Substitutions in a minibinder against a mycobacterial oxidoreductase domain

Target, an oxidoreductase molybdopterin-binding domain-containing protein from Mycobacteriaceae: MIVAWVFAVAALSGCSPEVTNLAAEVVTVHNAQVAPGQPIATAGKPVLSVYDGSDRTVFDLAGLEKLGTARSRLYEPYVKQNITFEGVPAQNLATYLALDRADRIDVVALDGLELTIGVGDLLDSKALFATRTDGQEIPIADGGPTRLVFPGDPLASDLNQWIWSLATVTILRA

Starting minibinder, 67 residues: MMSIEEAKKELKKIAEEFLKDPKNADFDGLKRKVIDLMKNTDDLEVLIAALRLGNIIFRFEQELAKQ

Folding the sequences together gives this model.
Amino acid sequence: MIVAWVFAVAALSGCSPEVTNLAAEVVTVHNAQVAPGQPIATAGKPVLSVYDGSDRTVFDLAGLEKLGTARSRLYEPYVKQNITFEGVPAQNLATYLALDRADRIDVVALDGLELTIGVGDLLDSKALFATRTDGQEIPIADGGPTRLVFPGDPLASDLNQWIWSLATVTILRA
Amino acid sequence: MMSIEEAKKELKKIAEEFLKDPKNADFDGLKRKVIDLMKNTDDLEVLIAALRLGNIIFRFEQELAKQ
Repeated sequence: MIVAWVFAVAALSGCSPEVTNLAAEVVTVHNAQVAPGQPIATAGKPVLSVYDGSDRTVFDLAGLEKLGTARSRLYEPYVKQNITFEGVPAQNLATYLALDRADRIDVVALDGLELTIGVGDLLDSKALFATRTDGQEIPIADGGPTRLVFPGDPLASDLNQWIWSLATVTILRA
Repeated sequence: MMSIEEAKKELKKIAEEFLKDPKNADFDGLKRKVIDLMKNTDDLEVLIAALRLGNIIFRFEQELAKQ
């Protein structure tokens, strides 16, 4: 009797109130349709430009989503609402470009906001280069056409990292 | 859809409302007004300026919450 009670108390004490990631689930929607480094033709309106040394890839929506997409229902900190985001996981971009955790990216929004982010932090945060909200393309008024959003920490809690209208990504190889 | 002049006036009005008393601003109301402006204009210059104003308001809100 006393032993069972002691284990029950220990089990309750084992819950971590600081959840290691806010447990935002990330669910694959589309697998990658291109091999790493495979050229992607752009026929539509540009939604993101990626610079890697002398290489420049200008994605349209269809081209970007060929890297594979996942969805996650997140609390969006600007509008303070739960929104289902779909986008390219940072892991898929890292695989496509052969990025290392020691690498960084420099990101610039349409309004000129510029941030430098570690690839390791993007991967640990399960970051999404979001292309859709609630199943729809993202209008500019909602921070489209592309956004950077974070299912988990460390970046989810750093609200200045949540970028609206992401325009360019420059790879900074370590 | 607002004319360019109407959109610029609204942008200025939002900015002035924020600047009157930033520490006590209605952050959610002002951010909502910025989004509404962006929905009612297709002028790229206004859209970029509105995006920037919304980010300024949001970042000020976040910095104030740290105090």

The site consisted largely of target loops and was covered by the binder's second and third helices. Target Pro77, Tyr78, Leu113, Ile140, Ala141, Leu159 and Trp164 offered nonpolar surface, while Lys80, Asp111 and Asn160 offered charged or polar partners. All structures and effects on binding described here were computed, not measured.

Round 1. The binder received alanine in place of Ile35 and glutamine in place of Asn55, and it ranked far worse than the starting design. Ile35, on helix 2, had rested against target Tyr78 and Trp164, while Asn55, on helix 3, had hydrogen-bonded to target Asp111. The variant could not be placed reliably on the target. Reduced cover for the aromatic rings was a plausible cause, but the two substitutions were not separated. Neither was kept.

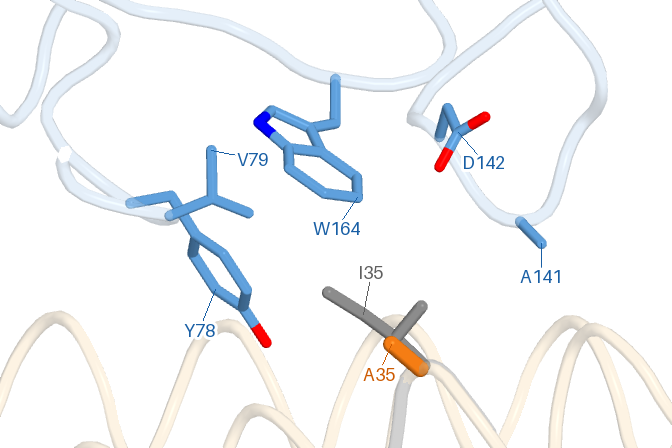
Alanine (orange) in place of binder Ile35 (gray), overlaid on the earlier pose, with target Tyr78, Ala141 and Trp164 among the residues in blue. Here and below, any dashes link polar atoms that lie close in one sampled model; some don't hold up in repeat predictions, and the text doesn't count them.

Round 2. With isoleucine in place of Leu11, predicted affinity was higher than for the starting design. Neither side chain at this helix 1 position made a lasting contact with the target, so the interface did not explain the gain. Moving the branch point may have altered packing within the binder. This became the best design so far.

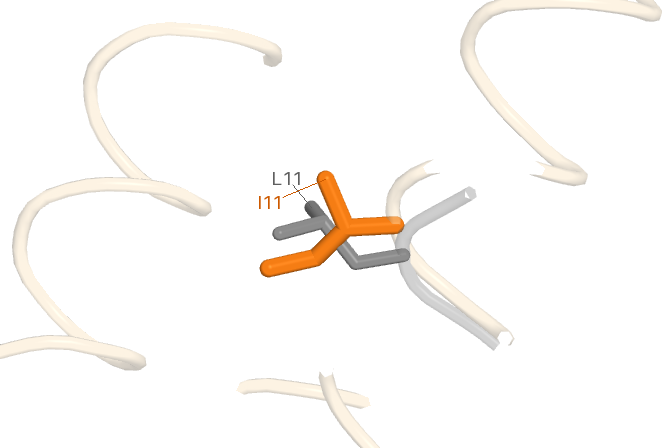
Isoleucine in place of binder Leu11, with no target residue near enough to draw.

Round 3. Lysine in place of both Asn40 and Arg52 scored above the best design so far. Position 40, on helix 2, had no steady target partner before or after. On helix 3, Arg52 had hydrogen-bonded to the backbone of target Asp111, whereas Lys52 lay against that residue, preserving a positive side chain near an acidic one. The gain could not be assigned to either lysine alone, and both were carried forward.

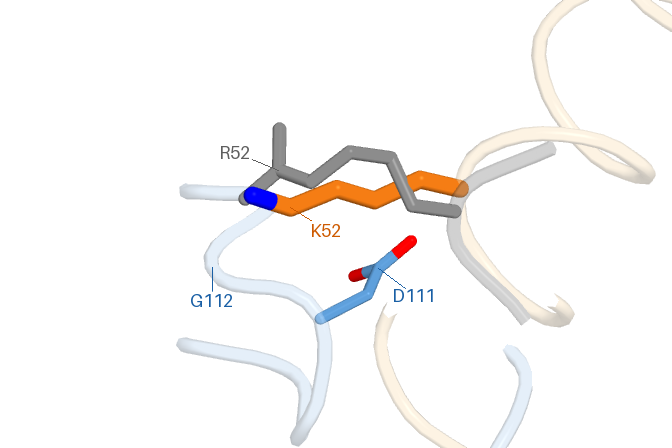
Lysine in place of binder Arg52, beside target Asp111 and Gly112.

Round 4. Isoleucine in place of Val46 left predicted affinity about the same. This helix 3 position did not engage the target with either residue, consistent with an extra methylene making little difference. Valine stayed.

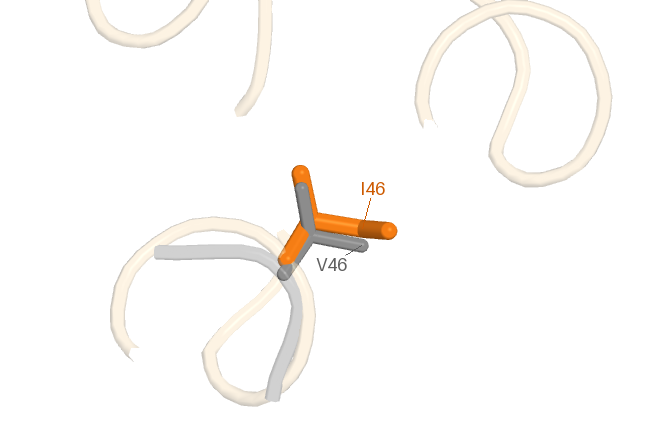
Isoleucine in place of binder Val46, with no target residue in drawing range.

Round 5. Valine in place of Phe58 was expected to reduce affinity greatly. From helix 3, the phenyl ring had contacted target Pro77, Tyr78 and Leu159, and without it no dependable binding arrangement emerged. Valine, although hydrophobic, was probably too short to span that patch. Phenylalanine was retained.

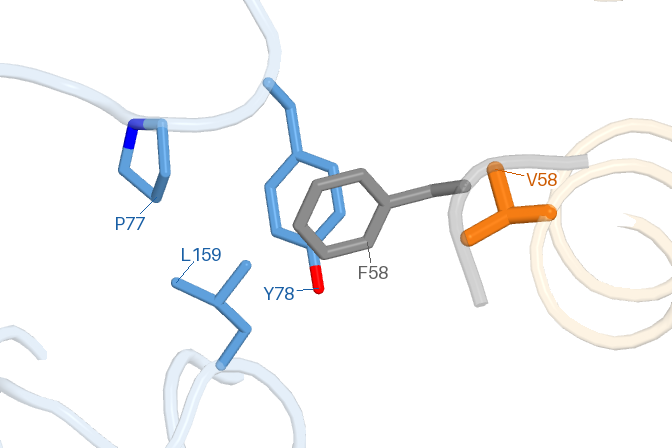
Valine in place of binder Phe58, with target Pro77, Tyr78 and Leu159.

Round 6. The variant with aspartate in place of Glu61 scored far below the best design so far. Glu61, on helix 3, had formed a salt bridge with target Lys80, but Asp61 held no steady contact. Binder Lys31 also lost its hydrogen bond to the target Tyr78 backbone, and binder Ile48 and Phe58 lost their packing against target Asp111 and Pro77, respectively. Since the charge was unchanged, shorter reach was the likely cause. Glutamate stayed.

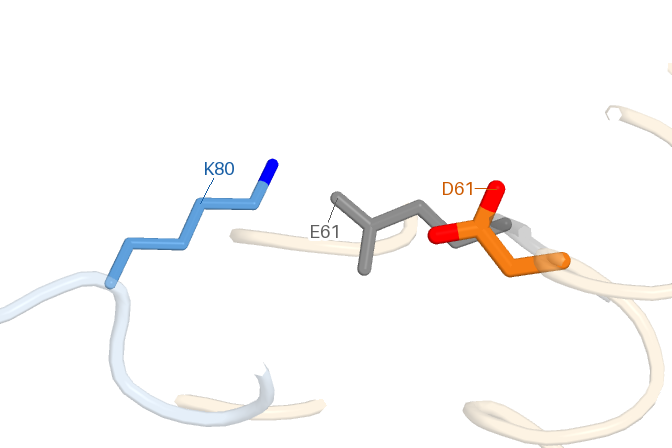
Aspartate in place of binder Glu61, near target Lys80.

Round 7. Serine in place of Arg59 gave a much lower predicted affinity. The arginine, on helix 3, had lain along target Leu113 and Asn160 and hydrogen-bonded to both the backbone and side chain of Asn160. Serine only grazed Asn160, presumably lacking the length to do either job. A new contact between binder Leu51 and target Leu110 did not compensate, and the substitution was dropped.

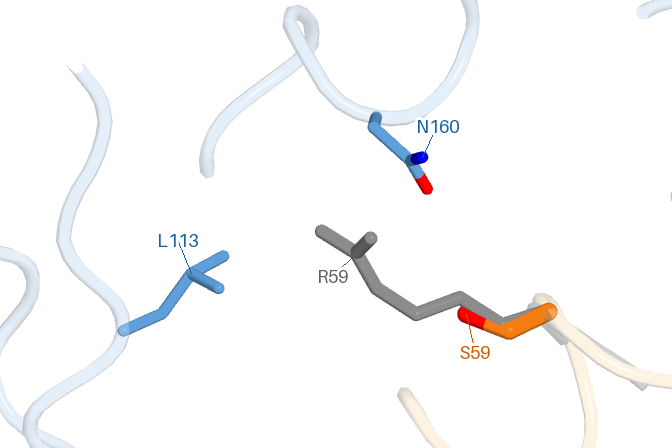
Serine in place of binder Arg59, with target Leu113 and Asn160.

Round 8. Glutamate in place of Ile35, together with phenylalanine in place of Leu51, ranked far worse. Ile35 had covered target Tyr78 and Trp164, and Leu51, on helix 3, had met target Asp111 and Trp164. The variant yielded no trustworthy complex. A charge against aromatic rings, a bulky ring in a space suited to leucine, or both could have been responsible. Neither was carried forward.

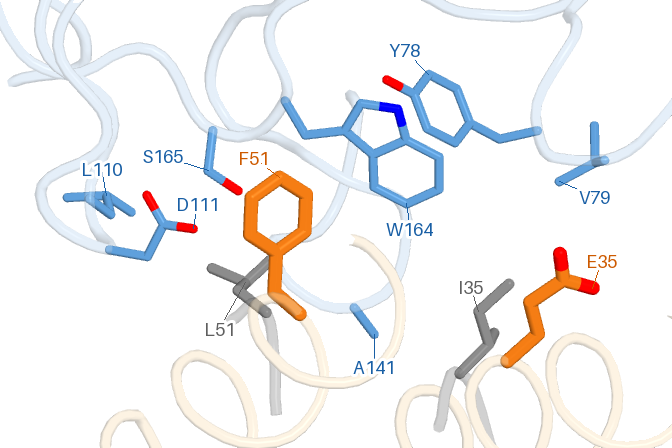
Phenylalanine in place of binder Leu51 and glutamate in place of Ile35, near target Tyr78, Asp111 and Trp164.

Round 9. Glycine in place of Ala50 was expected to enhance affinity greatly. Neither residue at this helix 3 position made steady contact with the target. Elsewhere, binder Lys39 gained a salt bridge with target Asp142 and binder Leu51 gained packing against target Ile140, while binder Gln62 lost contact with target Leu159. Glycine usually costs helix stability, but removing the methyl group here may have let the helices settle differently against the site. This became the best design so far.

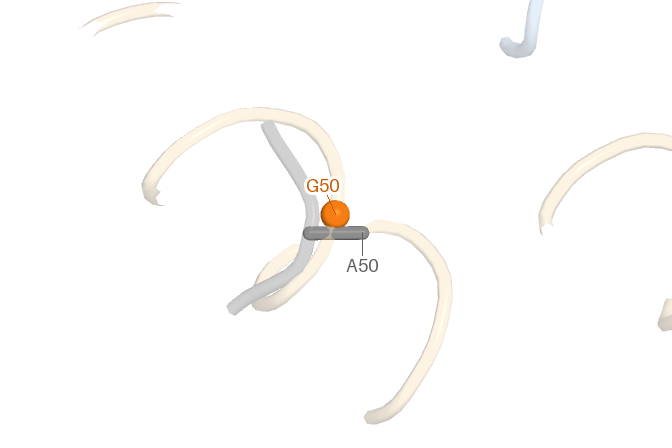
Glycine in place of binder Ala50, with no target residue close enough to show.

Round 10. With glutamine in place of Arg59 and tyrosine in place of Glu61, the design scored far below the Gly50 version. Arg59 had been lying against target Leu113 and Asn160, and Glu61 had paired with target Lys80. Both charges were now gone, and the modelled placement was uncertain. Each position had already proved sensitive alone, so either substitution could have contributed. Both were discarded.

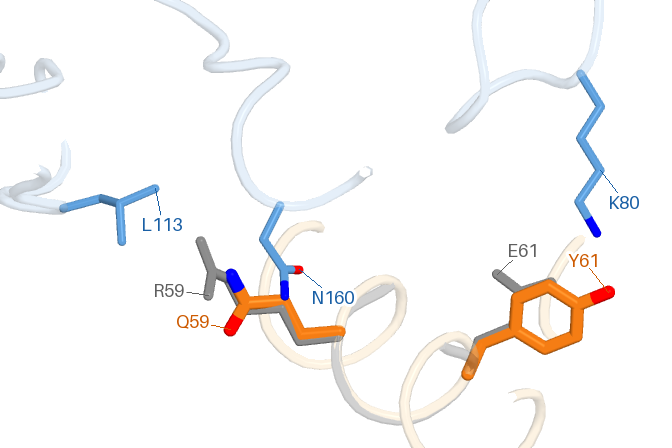
Tyrosine in place of binder Glu61 and glutamine in place of Arg59, overlaid on the earlier pose, with target Lys80, Leu113 and Asn160.

Round 11. Aspartate in place of Glu61, this time in the design carrying Gly50, ranked worse. The salt bridge to target Lys80 dwindled to a marginal contact. The penalty was smaller than in round 6, but both results suggested that the carboxylate needed glutamate's extra methylene to reach its partner. Glu61 remained.

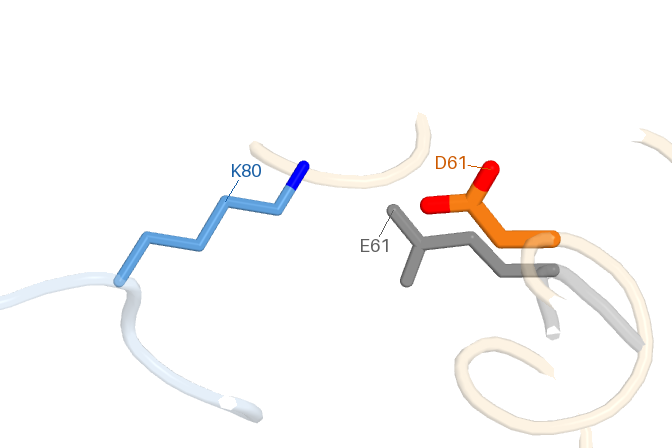
Aspartate in place of binder Glu61, shown with target Lys80.

Round 12. Predicted affinity was far lower with tryptophan in place of Lys31. The lysine, on helix 2, had leaned on target Tyr78 and hydrogen-bonded to its backbone, despite the nearby positive charge of target Lys80. Tryptophan kept both interactions and also reached target Trp164, and binder Gln62 regained target Leu159. However, binder Ile35 lost its packing against target Tyr78, as did binder Lys39 against target Ala141. The large indole may have made its contacts at its neighbours' expense. It was not kept.

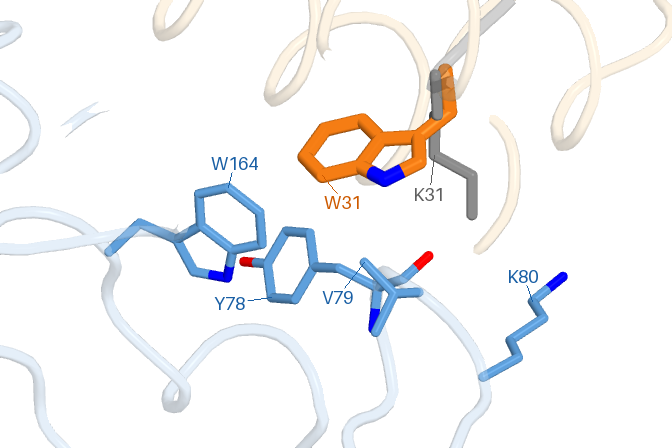
Tryptophan in place of binder Lys31, with target Tyr78, Val79, Lys80 and Trp164.

Round 13. Alanine in place of Gly54 scored far below the best design so far. The glycine, on helix 3, had only brushed target Tyr78, and alanine made no steady contact. Binder Lys31 and Ile35 both lost their packing against Tyr78, although binder Arg59 gained a hydrogen bond to target Asn160. Even one added methyl group appeared to disturb the fit around the tyrosine. Glycine stayed.

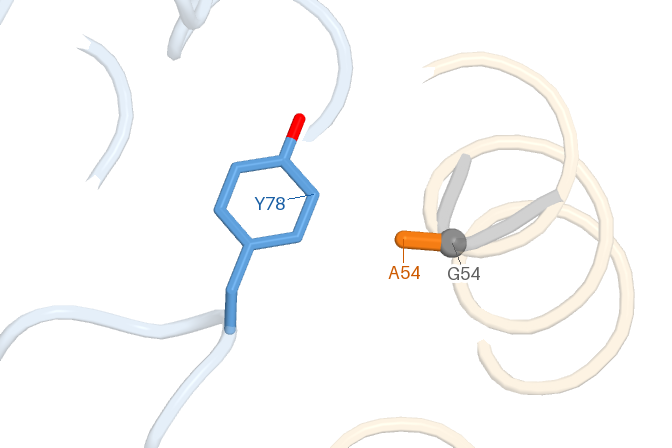
Alanine in place of binder Gly54, near target Tyr78.

Round 14. Tyrosine in place of Leu51 was expected to reduce affinity sharply. In the best design so far, this leucine sat among target Asp111, Ile140, Trp164 and Ser165. With tyrosine, no reliable bound structure was obtained. The rigid phenol was probably too large for the space, which would also fit the result with phenylalanine in the double substitution of round 8. Leucine was retained.

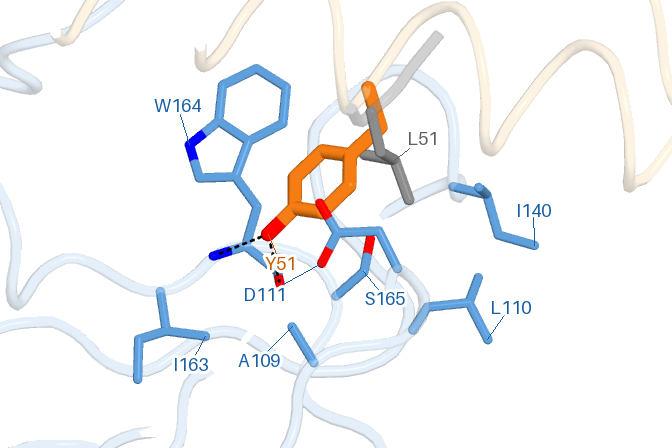
Tyrosine in place of binder Leu51, among target residues including Asp111, Ile140, Trp164 and Ser165.

Round 15. Asparagine in place of Leu51 ranked far worse. It hydrogen-bonded to target Ser165, and binder Arg59 gained a hydrogen bond to target Asn160, but the leucine's packing was lost. Because asparagine is no larger than leucine, this suggested that the position needed nonpolar character as well as a suitable size. The substitution was dropped.

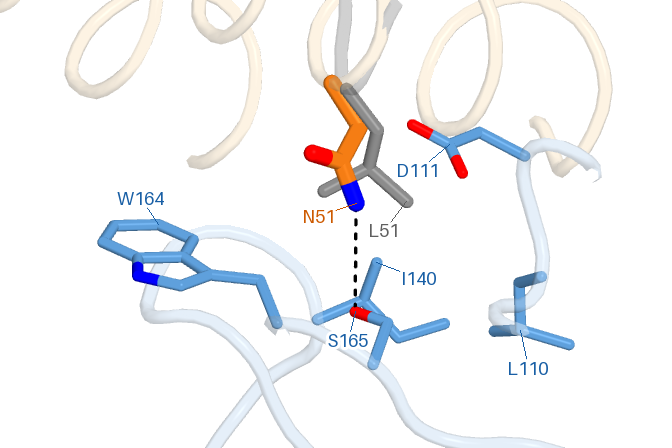
Asparagine in place of binder Leu51, with target Leu110, Asp111, Ile140, Trp164 and Ser165.

Round 16. Isoleucine in place of Lys31 lowered predicted affinity. It still rested against target Tyr78 and removed the like charge near target Lys80, but its side chain could not hydrogen-bond to the Tyr78 backbone. The backbone of binder Gly54 gained a hydrogen bond to Tyr78, and binder Gln62 regained target Leu159. These gains apparently did not make up for the lysine's bond and flexible shape, and Lys31 stayed.

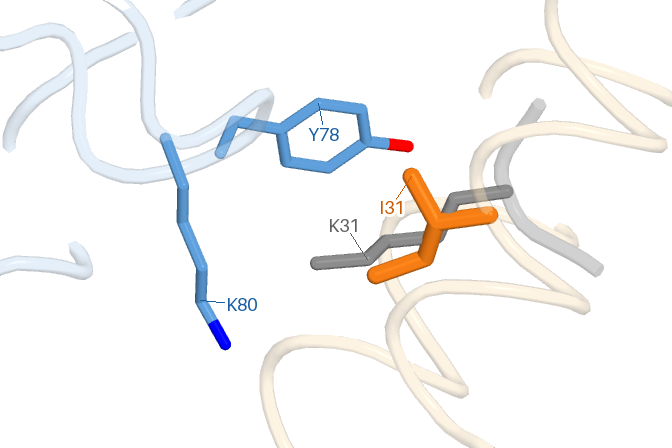
Isoleucine in place of binder Lys31, beside target Tyr78 and Lys80.

The best design overall came from round 9. It carried isoleucine in place of Leu11, lysine in place of Asn40 and Arg52, and glycine in place of Ala50. It ranked far better than the starting design, and its interface was predicted with confidence.

Final design: MMSIEEAKKEIKKIAEEFLKDPKNADFDGLKRKVIDLMKKTDDLEVLIAGLKLGNIIFRFEQELAKQ

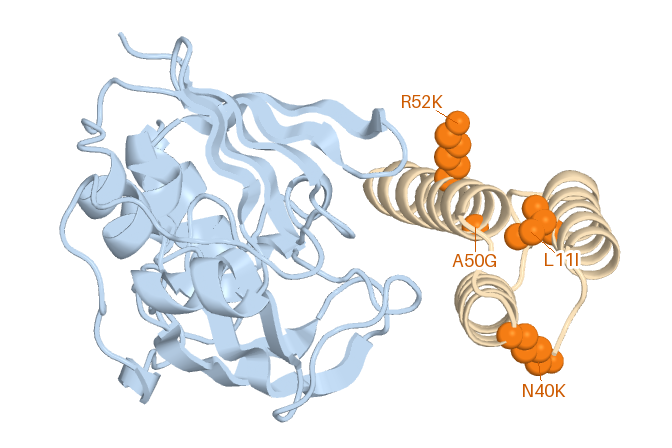
The whole final complex, with the target in pale blue, the binder in pale orange and the side chains that differ from the start as orange spheres.

For this target, the predictions favored a closely fitted hydrophobic centre. Binder position 58 did best with a ring spanning target Pro77, Tyr78 and Leu159, and position 51 with a medium-sized aliphatic side chain against target Ile140 and Trp164. Binder Ile35 covered target Tyr78 and Trp164, though it was never substituted alone. Binder Met38 and Leu47 added untested packing against target Ile140.

Around that centre, the predictions favored long, charged binder side chains: Glu61 reaching target Lys80, Arg59 lying along target Leu113 and Asn160, and Lys31 bonding to the target Tyr78 backbone. The final model also paired binder Asp28 with target Lys80 and binder Lys39 with target Asp142. Binder positions with little or no direct contact mattered too, with glycine preferred to alanine at 50 and 54, and isoleucine to leucine at 11.

The predictions argued against shortening the binder side chains at 58, 59 or 61, placing large aromatic rings at 31 or 51, and trading the packing at 51 for a hydrogen bond. They favored a binder that kept its close fit around target Tyr78 and Trp164 over one that gained new contacts at the cost of that fit.